The target is a Roadblock/LAMTOR2 domain-containing protein from Nitrososphaera.

Target sequence: MDHASLCKAVAALHGNIQAAVVVSNGEMIARHVRQGVPIPPTTELEKLFMRAEVFVGMTKQSDHLFGRTGYVMTNHEMLDTFIFSIPDNSVLILPIVNPYNHDELLDKVGSLLGVKFGW

Starting design, a 73-residue minibinder: STAGMTPAEKAALRQKAFLAPLELIDQVFAAKTKAEGLNLVADYLKEHGDIVAENADLQRFTRNATRRAEKIN

A model of the two together, with the target as the first chain:
Amino acid sequence: MDHASLCKAVAALHGNIQAAVVVSNGEMIARHVRQGVPIPPTTELEKLFMRAEVFVGMTKQSDHLFGRTGYVMTNHEMLDTFIFSIPDNSVLILPIVNPYNHDELLDKVGSLLGVKFGW
Amino acid sequence: STAGMTPAEKAALRQKAFLAPLELIDQVFAAKTKAEGLNLVADYLKEHGDIVAENADLQRFTRNATRRAEKIN
């Protein structure tokens, strides 16, 4: 599945998903943003993308202890952001507002990616 | 060089090399000139270059930060 199709499929998994973005080498290479969702300024997005890649890179440094890094999640007052490690050293960034079922979300995203996250 | 370090000492150096990028991103985006931005990346490499040389994720970060600095007006 190409990245543009992946973003659309991920965004469709739950009504509270605000966007799905694929970032590679610090650049957004695909996106789908839910209609009406406010988009931060471009400079702030670019910082978020680079930061997301660093978070995943930091987590991968422990792969020898816990196995392959699946995702990093950050919880904020306004939303949660999932950052999934995907092939070719890219990340899938998924901001989602509560409420949602965490296990159900991870199962559905995992099915699209061909991997299994938690239970 | 990390030769002769204990596993714990190497882990601490690697942690510092990964934490510095979080601050460096903000600094590069705040830089007013290409030279200022590139100097920030150069300073990071001066301090952490041995760890960066061993780590593909930090090498990728360094290239991305350099590209961003080169786009400054």
């Amino acid at each position: 599945m190409d990245h543009a199709s992946l973003c659309k499929a991920v965004a469709a998994l739950h009504g509270n998903i605000q966007a799905a973005v694929v970032v590679s080498n610090g650049e957004m290479i695909a996106r789908h943003v839910r209609q009406g969702v406010p988009i931060p300024p471009t400079t702030e997005l670019e910082k978020l993308f680079m930061r997301a890649e660093v978070f995943v890179g930091m987590t991968k440094q422990s792969d020898h202890l816990f196995g392959r890094t699946g995702y990093v999640m950050t919880n904020h007052e306004m939303l949660d952001t999932f950052i999934f490690s995907i092939p070719d050293n890219s990340v899938l960034i998924l901001p989602i507002v509560n409420p949602y079922n965490h296990d159900e979300l991870l199962d559905k995203v995992g099915s699209l990616l061909g991997v299994k996250f938690g239970w | 060089s990390t030769a002769g370090m204990t596993p714990a000492e190497k882990a601490a150096l690697r942690q510092k090399a990964f934490l510095a990028p979080l601050e460096l991103i903000d600094q590069v985006f705040a830089a007013k000139t290409k030279a200022e931005g590139l100097n920030l990346v150069a300073d990071y490499l001066k301090e952490h270059g041995d760890i960066v040389a061993e780590n593909a994720d930090l090498q990728r970060f360094t290239r991305n930060a350099t590209r961003r600095a080169e786009k400054i007006n």

The site is mainly a helical stretch of the target from T43 to Q61. Nonpolar M50, V54, F55 and M58 lie among charged E46, K47, R51 and E53, with loop residues N25 and N89 and strand residue E27 nearby. The binder meets it with helices 1 and 3.

All structures and binding outcomes here are computed, and none comes from an experiment. Each round edits the incumbent, the best design so far, and its edits are carried forward only if they improve on it.

## Round 1

What does V28I+K34E+E70K do to the starting design?

Prediction: The variant is predicted to bind better and becomes the incumbent. The edits fall one in each helix, and none of these positions holds a lasting target contact before or after. Elsewhere, binder R68 gains a salt bridge to target E46. The benefit may be indirect, and no single edit can be credited.

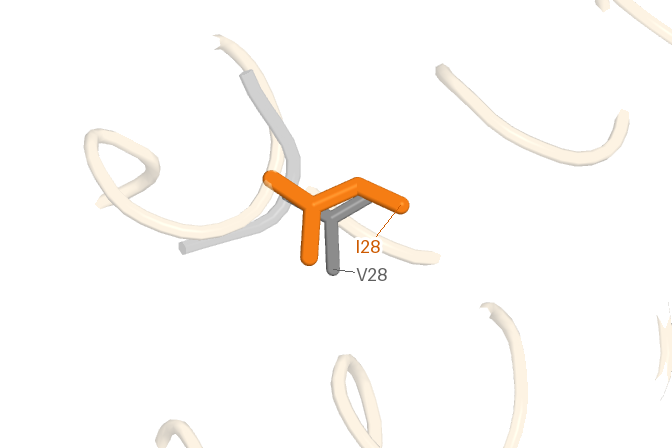
V28I is shown with the old side chain gray and the new one orange; target residues, blue in close-ups, are too distant to appear here. Here and below, any dashes link polar atoms that lie close in one sampled model; some don't hold up in repeat predictions, and the text doesn't count them.

## Round 2

How does the incumbent respond to R14I+F61H+N64L?

Prediction: It is predicted to bind far worse, with no reliable bound arrangement. In the incumbent, R14 touches target Q61, F61 covers target M50 and V54, and N64 meets target N25 while hydrogen-bonding to E53. A more polar ring on that nonpolar patch, or the loss of asparagine's hydrogen bond, could contribute.

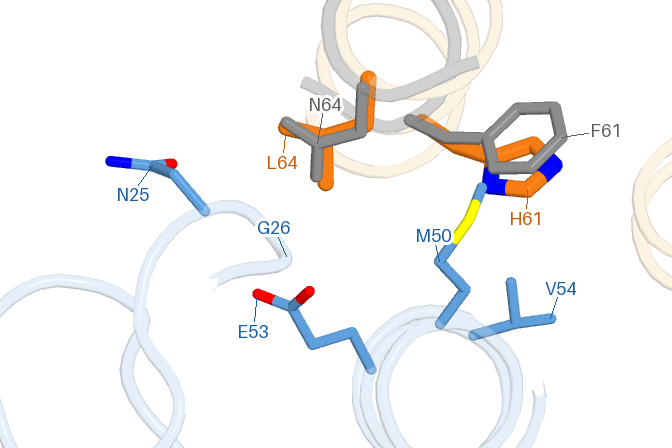
N64L and F61H appear beside target N25, G26, M50, E53 and V54.

## Round 3

Does R68K, which keeps a positive charge in helix 3, make a difference?

Prediction: The edit is predicted to be tolerated, with no clear gain, so R68 stays. Lysine preserves the salt bridge to target E46, adds one to E27 and touches M50. Either positive side chain seems to suit this acidic area, and extra contacts need not mean a better design.

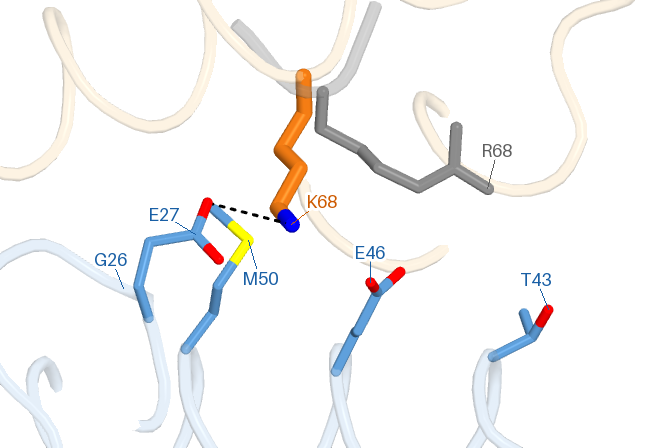
R68K is drawn with target G26, E27, T43, E46 and M50.

## Round 4

What follows from L22A+F61E+R63E?

Prediction: The set is predicted to be severely damaging, and the binder's placement becomes uncertain. Binder L22 normally rests against target V54 and F55, and binder F61 against M50 and V54, while binder R63 has no steady partner. Shortening the leucine and placing a charge against nonpolar surface probably undermine the centre of the interface.

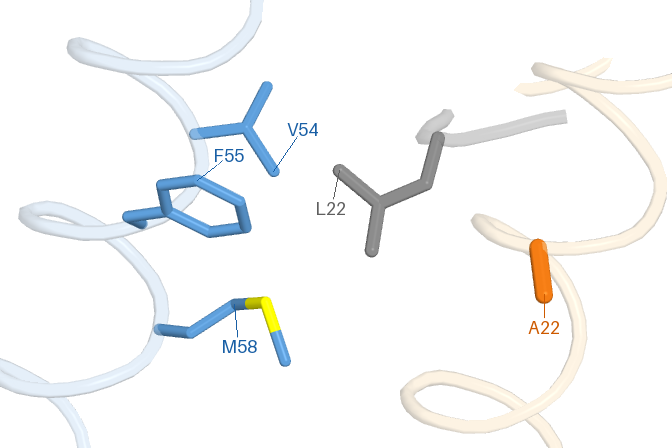
L22A is shown near target V54, F55 and M58, with the variant superimposed on the earlier design's pose.

## Round 5

Where does L19P+A35E+D50G stand against the incumbent?

Prediction: It comes out behind in the prediction. Proline loses the contact that binder L19 makes with target M58, and binder F18 leaves target G57, although binder D57 gains a salt bridge to target K60. The two helix 2 positions have no stable target contact either way. Proline and glycine both tend to destabilize helices, which may add to the cost.

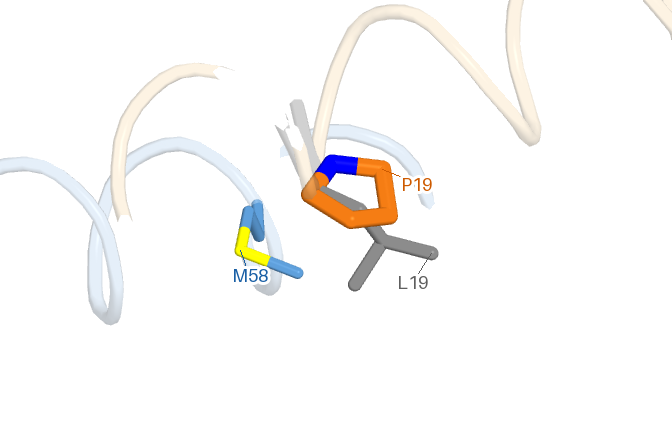
L19P is pictured next to target M58.

## Round 6

What is the effect of F18M+P21S+R60S?

Prediction: The modelled interaction gets weaker. Binder M18 reaches the same target residues as phenylalanine: G57, M58 and Q61. However, binder S21 only grazes target V54, where proline sits snugly, and S60 gives up arginine's hydrogen bond to target N25 and most of its contact with N25 and N89. The smaller side chains plausibly leave the interface underfilled.

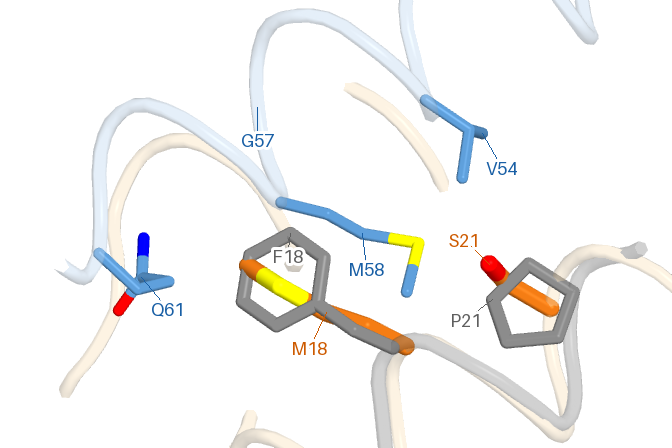
F18M and P21S face target V54, G57, M58 and Q61.

## Round 7

How does L22M+F29H+R60A fare?

Prediction: It is predicted to diminish binding sharply. Binder M22 retains leucine's contacts with target V54 and F55. Binder F29 spans target T43, E46, K47 and M50, whereas histidine keeps only E46 and K47. Binder A60 scarcely reaches target N25 and N89 and loses the hydrogen bond. The contacts suggest that the latter two edits are the costly ones, though neither is isolated.

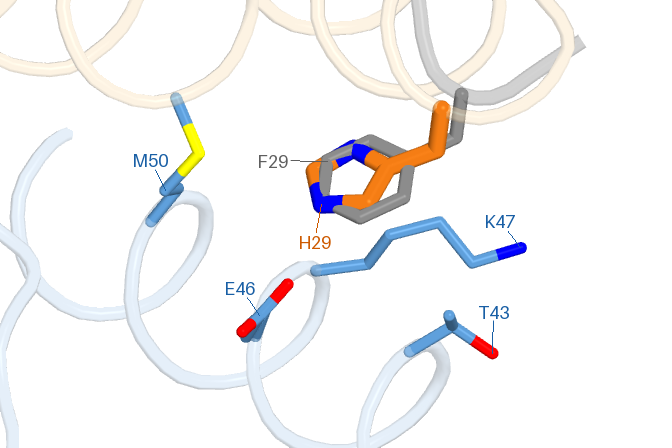
F29H is shown with target T43, E46, K47 and M50.

## Round 8

What happens when F29W enlarges a ring in helix 1?

Prediction: The design is predicted to bind worse. Tryptophan keeps all of phenylalanine's target partners and adds a hydrogen bond to the backbone of target T43, yet binder L19 loses target M58. The bulkier ring may shift helix 1 enough to loosen it farther along.

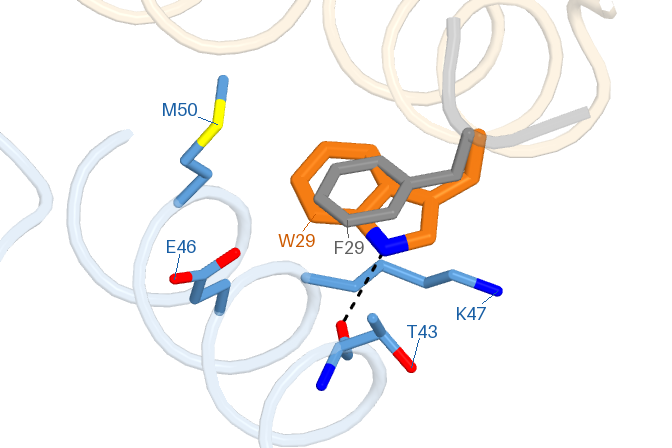
F29W lies alongside target T43, E46, K47 and M50.

## Round 9

How does the same exchange play out earlier in helix 1, as F18W?

Prediction: This edit is predicted to boost binding and joins the incumbent. Tryptophan keeps target G57, M58 and Q61 and extends to V54. Since glycine has no side chain, target G57 may leave room for a broad ring. The gain comes even though binder L19, D57 and F61 lose contact with target M58, G57 and M50, respectively.

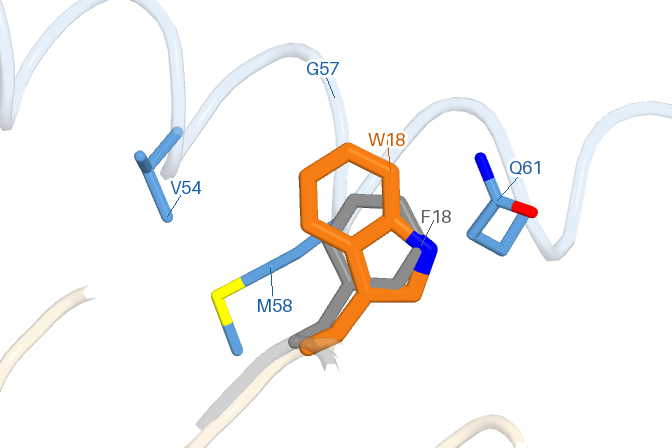
F18W is drawn against target V54, G57, M58 and Q61.

## Round 10

What comes of L22G+F29I+R68K?

Prediction: The variant falls far behind in the prediction and finds no dependable pose. Glycine removes the side chain lying against target V54 and F55, and isoleucine replaces the ring that spans target T43 to M50. Because R68K alone is tolerated in round 3, the helix 1 edits are the likelier causes.

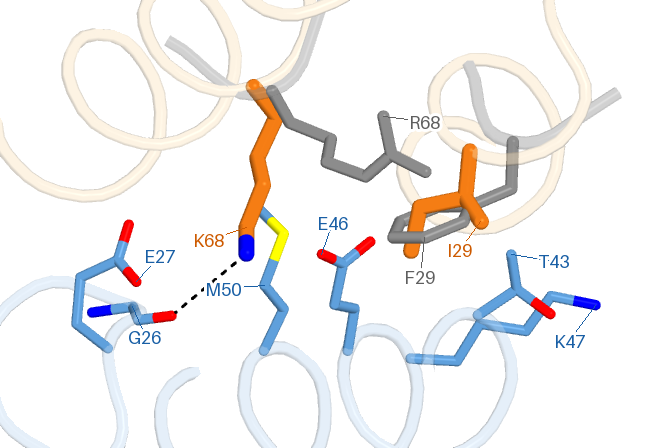
F29I and R68K appear with target G26, E27, T43, E46, K47 and M50.

## Round 11

Which way does W18H+I25V+R60I move the design?

Prediction: The modelled interaction gets much weaker. Binder H18 hydrogen-bonds to target Q61 but loses V54, G57 and M58. Binder V25 keeps target M50 while dropping K47 and R51. Binder I60 still meets target N89 and adds N25. Reduced nonpolar coverage along helix 1 probably outweighs the contacts gained elsewhere.

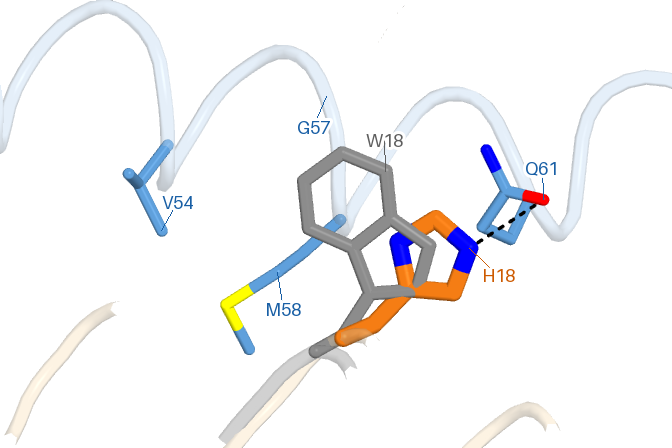
W18H is shown beside target V54, G57, M58 and Q61.

## Round 12

How does W18F+F61H+N64L compare with the incumbent?

Prediction: It is predicted to bind far worse. Binder F18 holds target M58 and Q61 but not V54 or G57. Binder H61 keeps target V54 and adds G57, while L64 touches target N25 and E53 without asparagine's hydrogen bond to the N25 backbone. F61H+N64L also features in the large loss of round 2, casting suspicion on that pair without separating its members.

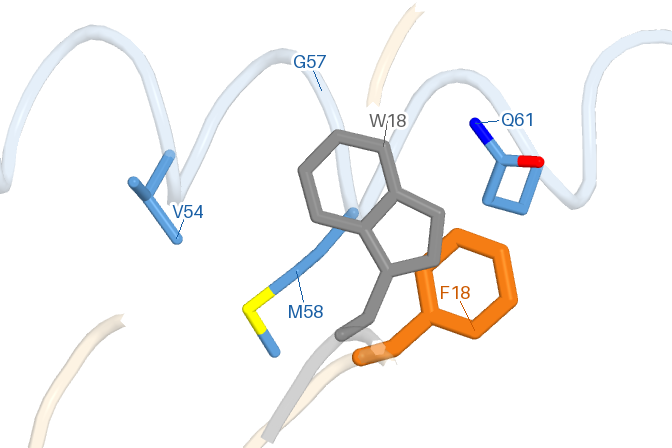
W18F is pictured with target V54, G57, M58 and Q61.

## Round 13

What does W18F+P21M+R67K bring?

Prediction: It comes out far ahead in the prediction, and all three edits enter the incumbent. Binder K67 keeps arginine's hydrogen bond to the backbone of target N25 and adds a salt bridge to E27. Binder M21 meets target V54, as proline does, but may fill the space better and favor a regular helix. Binder F18 gives up target V54, while binder R14, L19 and L22 pick up target Q61, M58 and R51, respectively. Since W18F reverses an earlier gain, the other edits are the likelier contributors, but their shares are unknown.

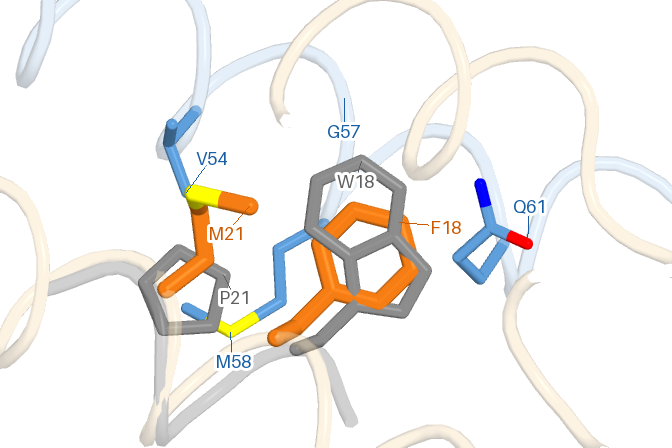
W18F and P21M are drawn opposite target V54, G57, M58 and Q61.

## Round 14

What is the outcome of F29D+R60G+K71R?

Prediction: These edits are predicted to be highly damaging, leaving no trustworthy model of the complex. Aspartate replaces the ring of binder F29 with a negative charge near target E46, probably costing packing and adding repulsion. Glycine removes the side chain that meets target N89. Binder K71 forms a salt bridge with target E27, which arginine could in principle preserve.

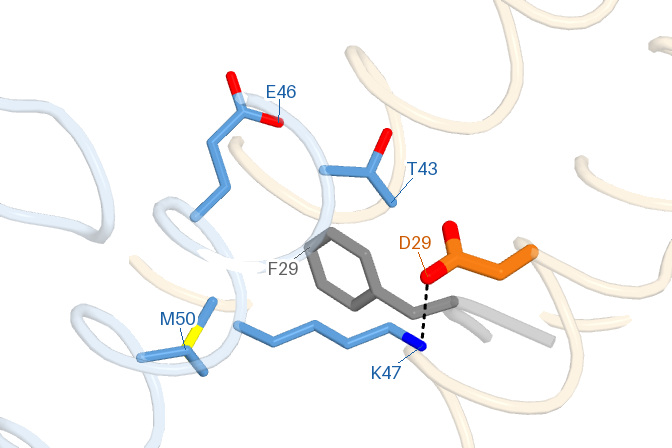
F29D is shown near target T43, E46, K47 and M50.

## Round 15

How does the design take M21L+F61Y+R68I?

Prediction: The combination is predicted to diminish binding. Binder L21 only brushes target V54, which methionine contacts more fully. Binder I68 keeps target M50 but cannot form the salt bridge to E46. Binder Y61 retains the ring's contacts and adds a hydrogen bond to the backbone of target E53, so the other edits offer the more visible explanation.

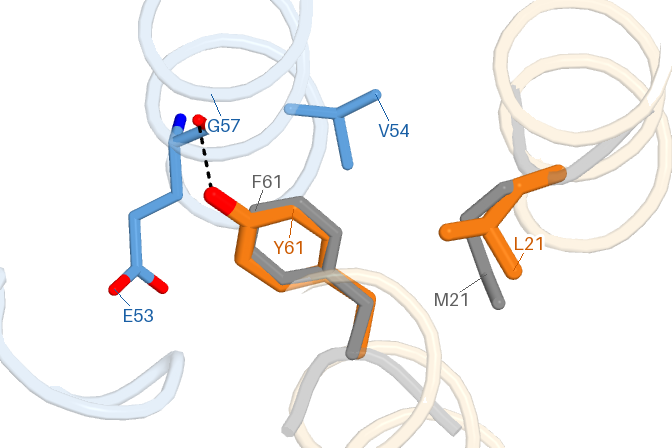
F61Y and M21L appear beside target E53, V54 and G57.

## Round 16

What results from the aromatic edits M21F+N64Y+K67Y?

Prediction: The modelled interaction becomes far weaker. Binder F21 touches target M50 as well as V54, and binder Y64 shifts from target N25 to G26 and M50. Binder Y67 loses lysine's links to target N25 and E27, and binder F29 loses target M50. Missing polar contacts and crowding around that methionine are both plausible causes.

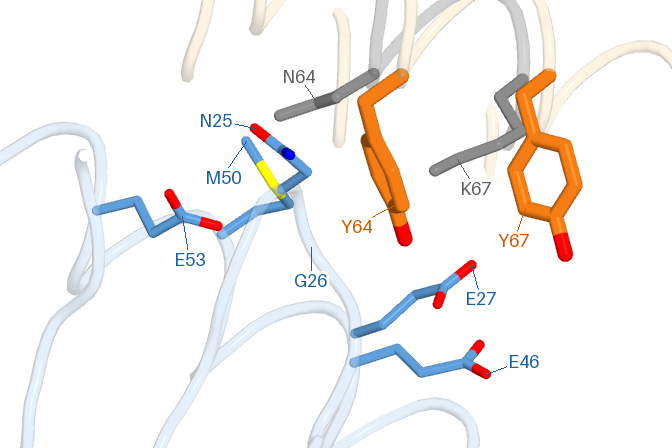
N64Y and K67Y are shown with target N25, G26, E27, E46, M50 and E53.

## Round 17

Does moving a side-chain branch with I25L matter?

Prediction: Predicted binding is essentially unchanged, and the incumbent keeps I25. Both isomers lie against target M50 and R51, suggesting that this helix 1 position accepts either shape at the same nonpolar size.

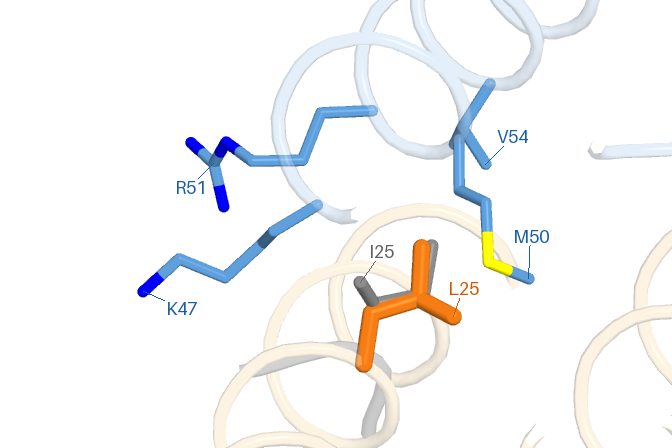
I25L is drawn with target K47, M50, R51 and V54.

## What the target wants

The best design overall comes from round 13 and is predicted to bind far better than the start, with a confidently modelled interface. It carries P21M+V28I+K34E+R67K+E70K, with position 18 back at phenylalanine.

Final sequence: STAGMTPAEKAALRQKAFLAMLELIDQIFAAKTEAEGLNLVADYLKEHGDIVAENADLQRFTRNATKRAKKIN

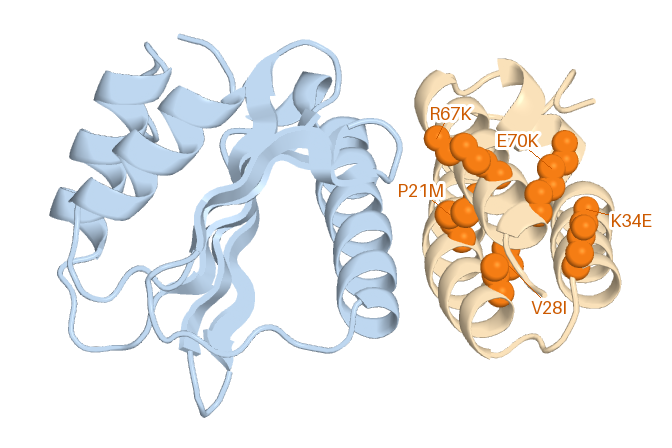
The final complex shows the target in pale blue and the binder in pale orange, with side chains that differ from the start as orange spheres.

The predictions favor a nonpolar binder face along the target helix. It has phenylalanine at 29 and 61, phenylalanine or tryptophan at 18, leucine at 19 and 22, methionine at 21, and isoleucine or leucine at 25. Together these cover target M50, V54, F55, G57 and M58.

Around that face, they favor complementary charges and polar groups. Binder D26 pairs with target R51, binder K67 and K71 with target E27, and arginine or lysine at 68 with target E46. Binder N55 and D57 hydrogen-bond to target Q61, while binder R60 and N64 meet the target's loops.

The predictions disfavor tryptophan at binder position 29. On the less direct evidence of combined edits, they also argue against smaller or polar residues at 29 and 61, trimming 22, 25 or 60, replacing N64 with leucine or tyrosine, removing the positive charge at 67 or 68, and introducing proline or glycine into the helices.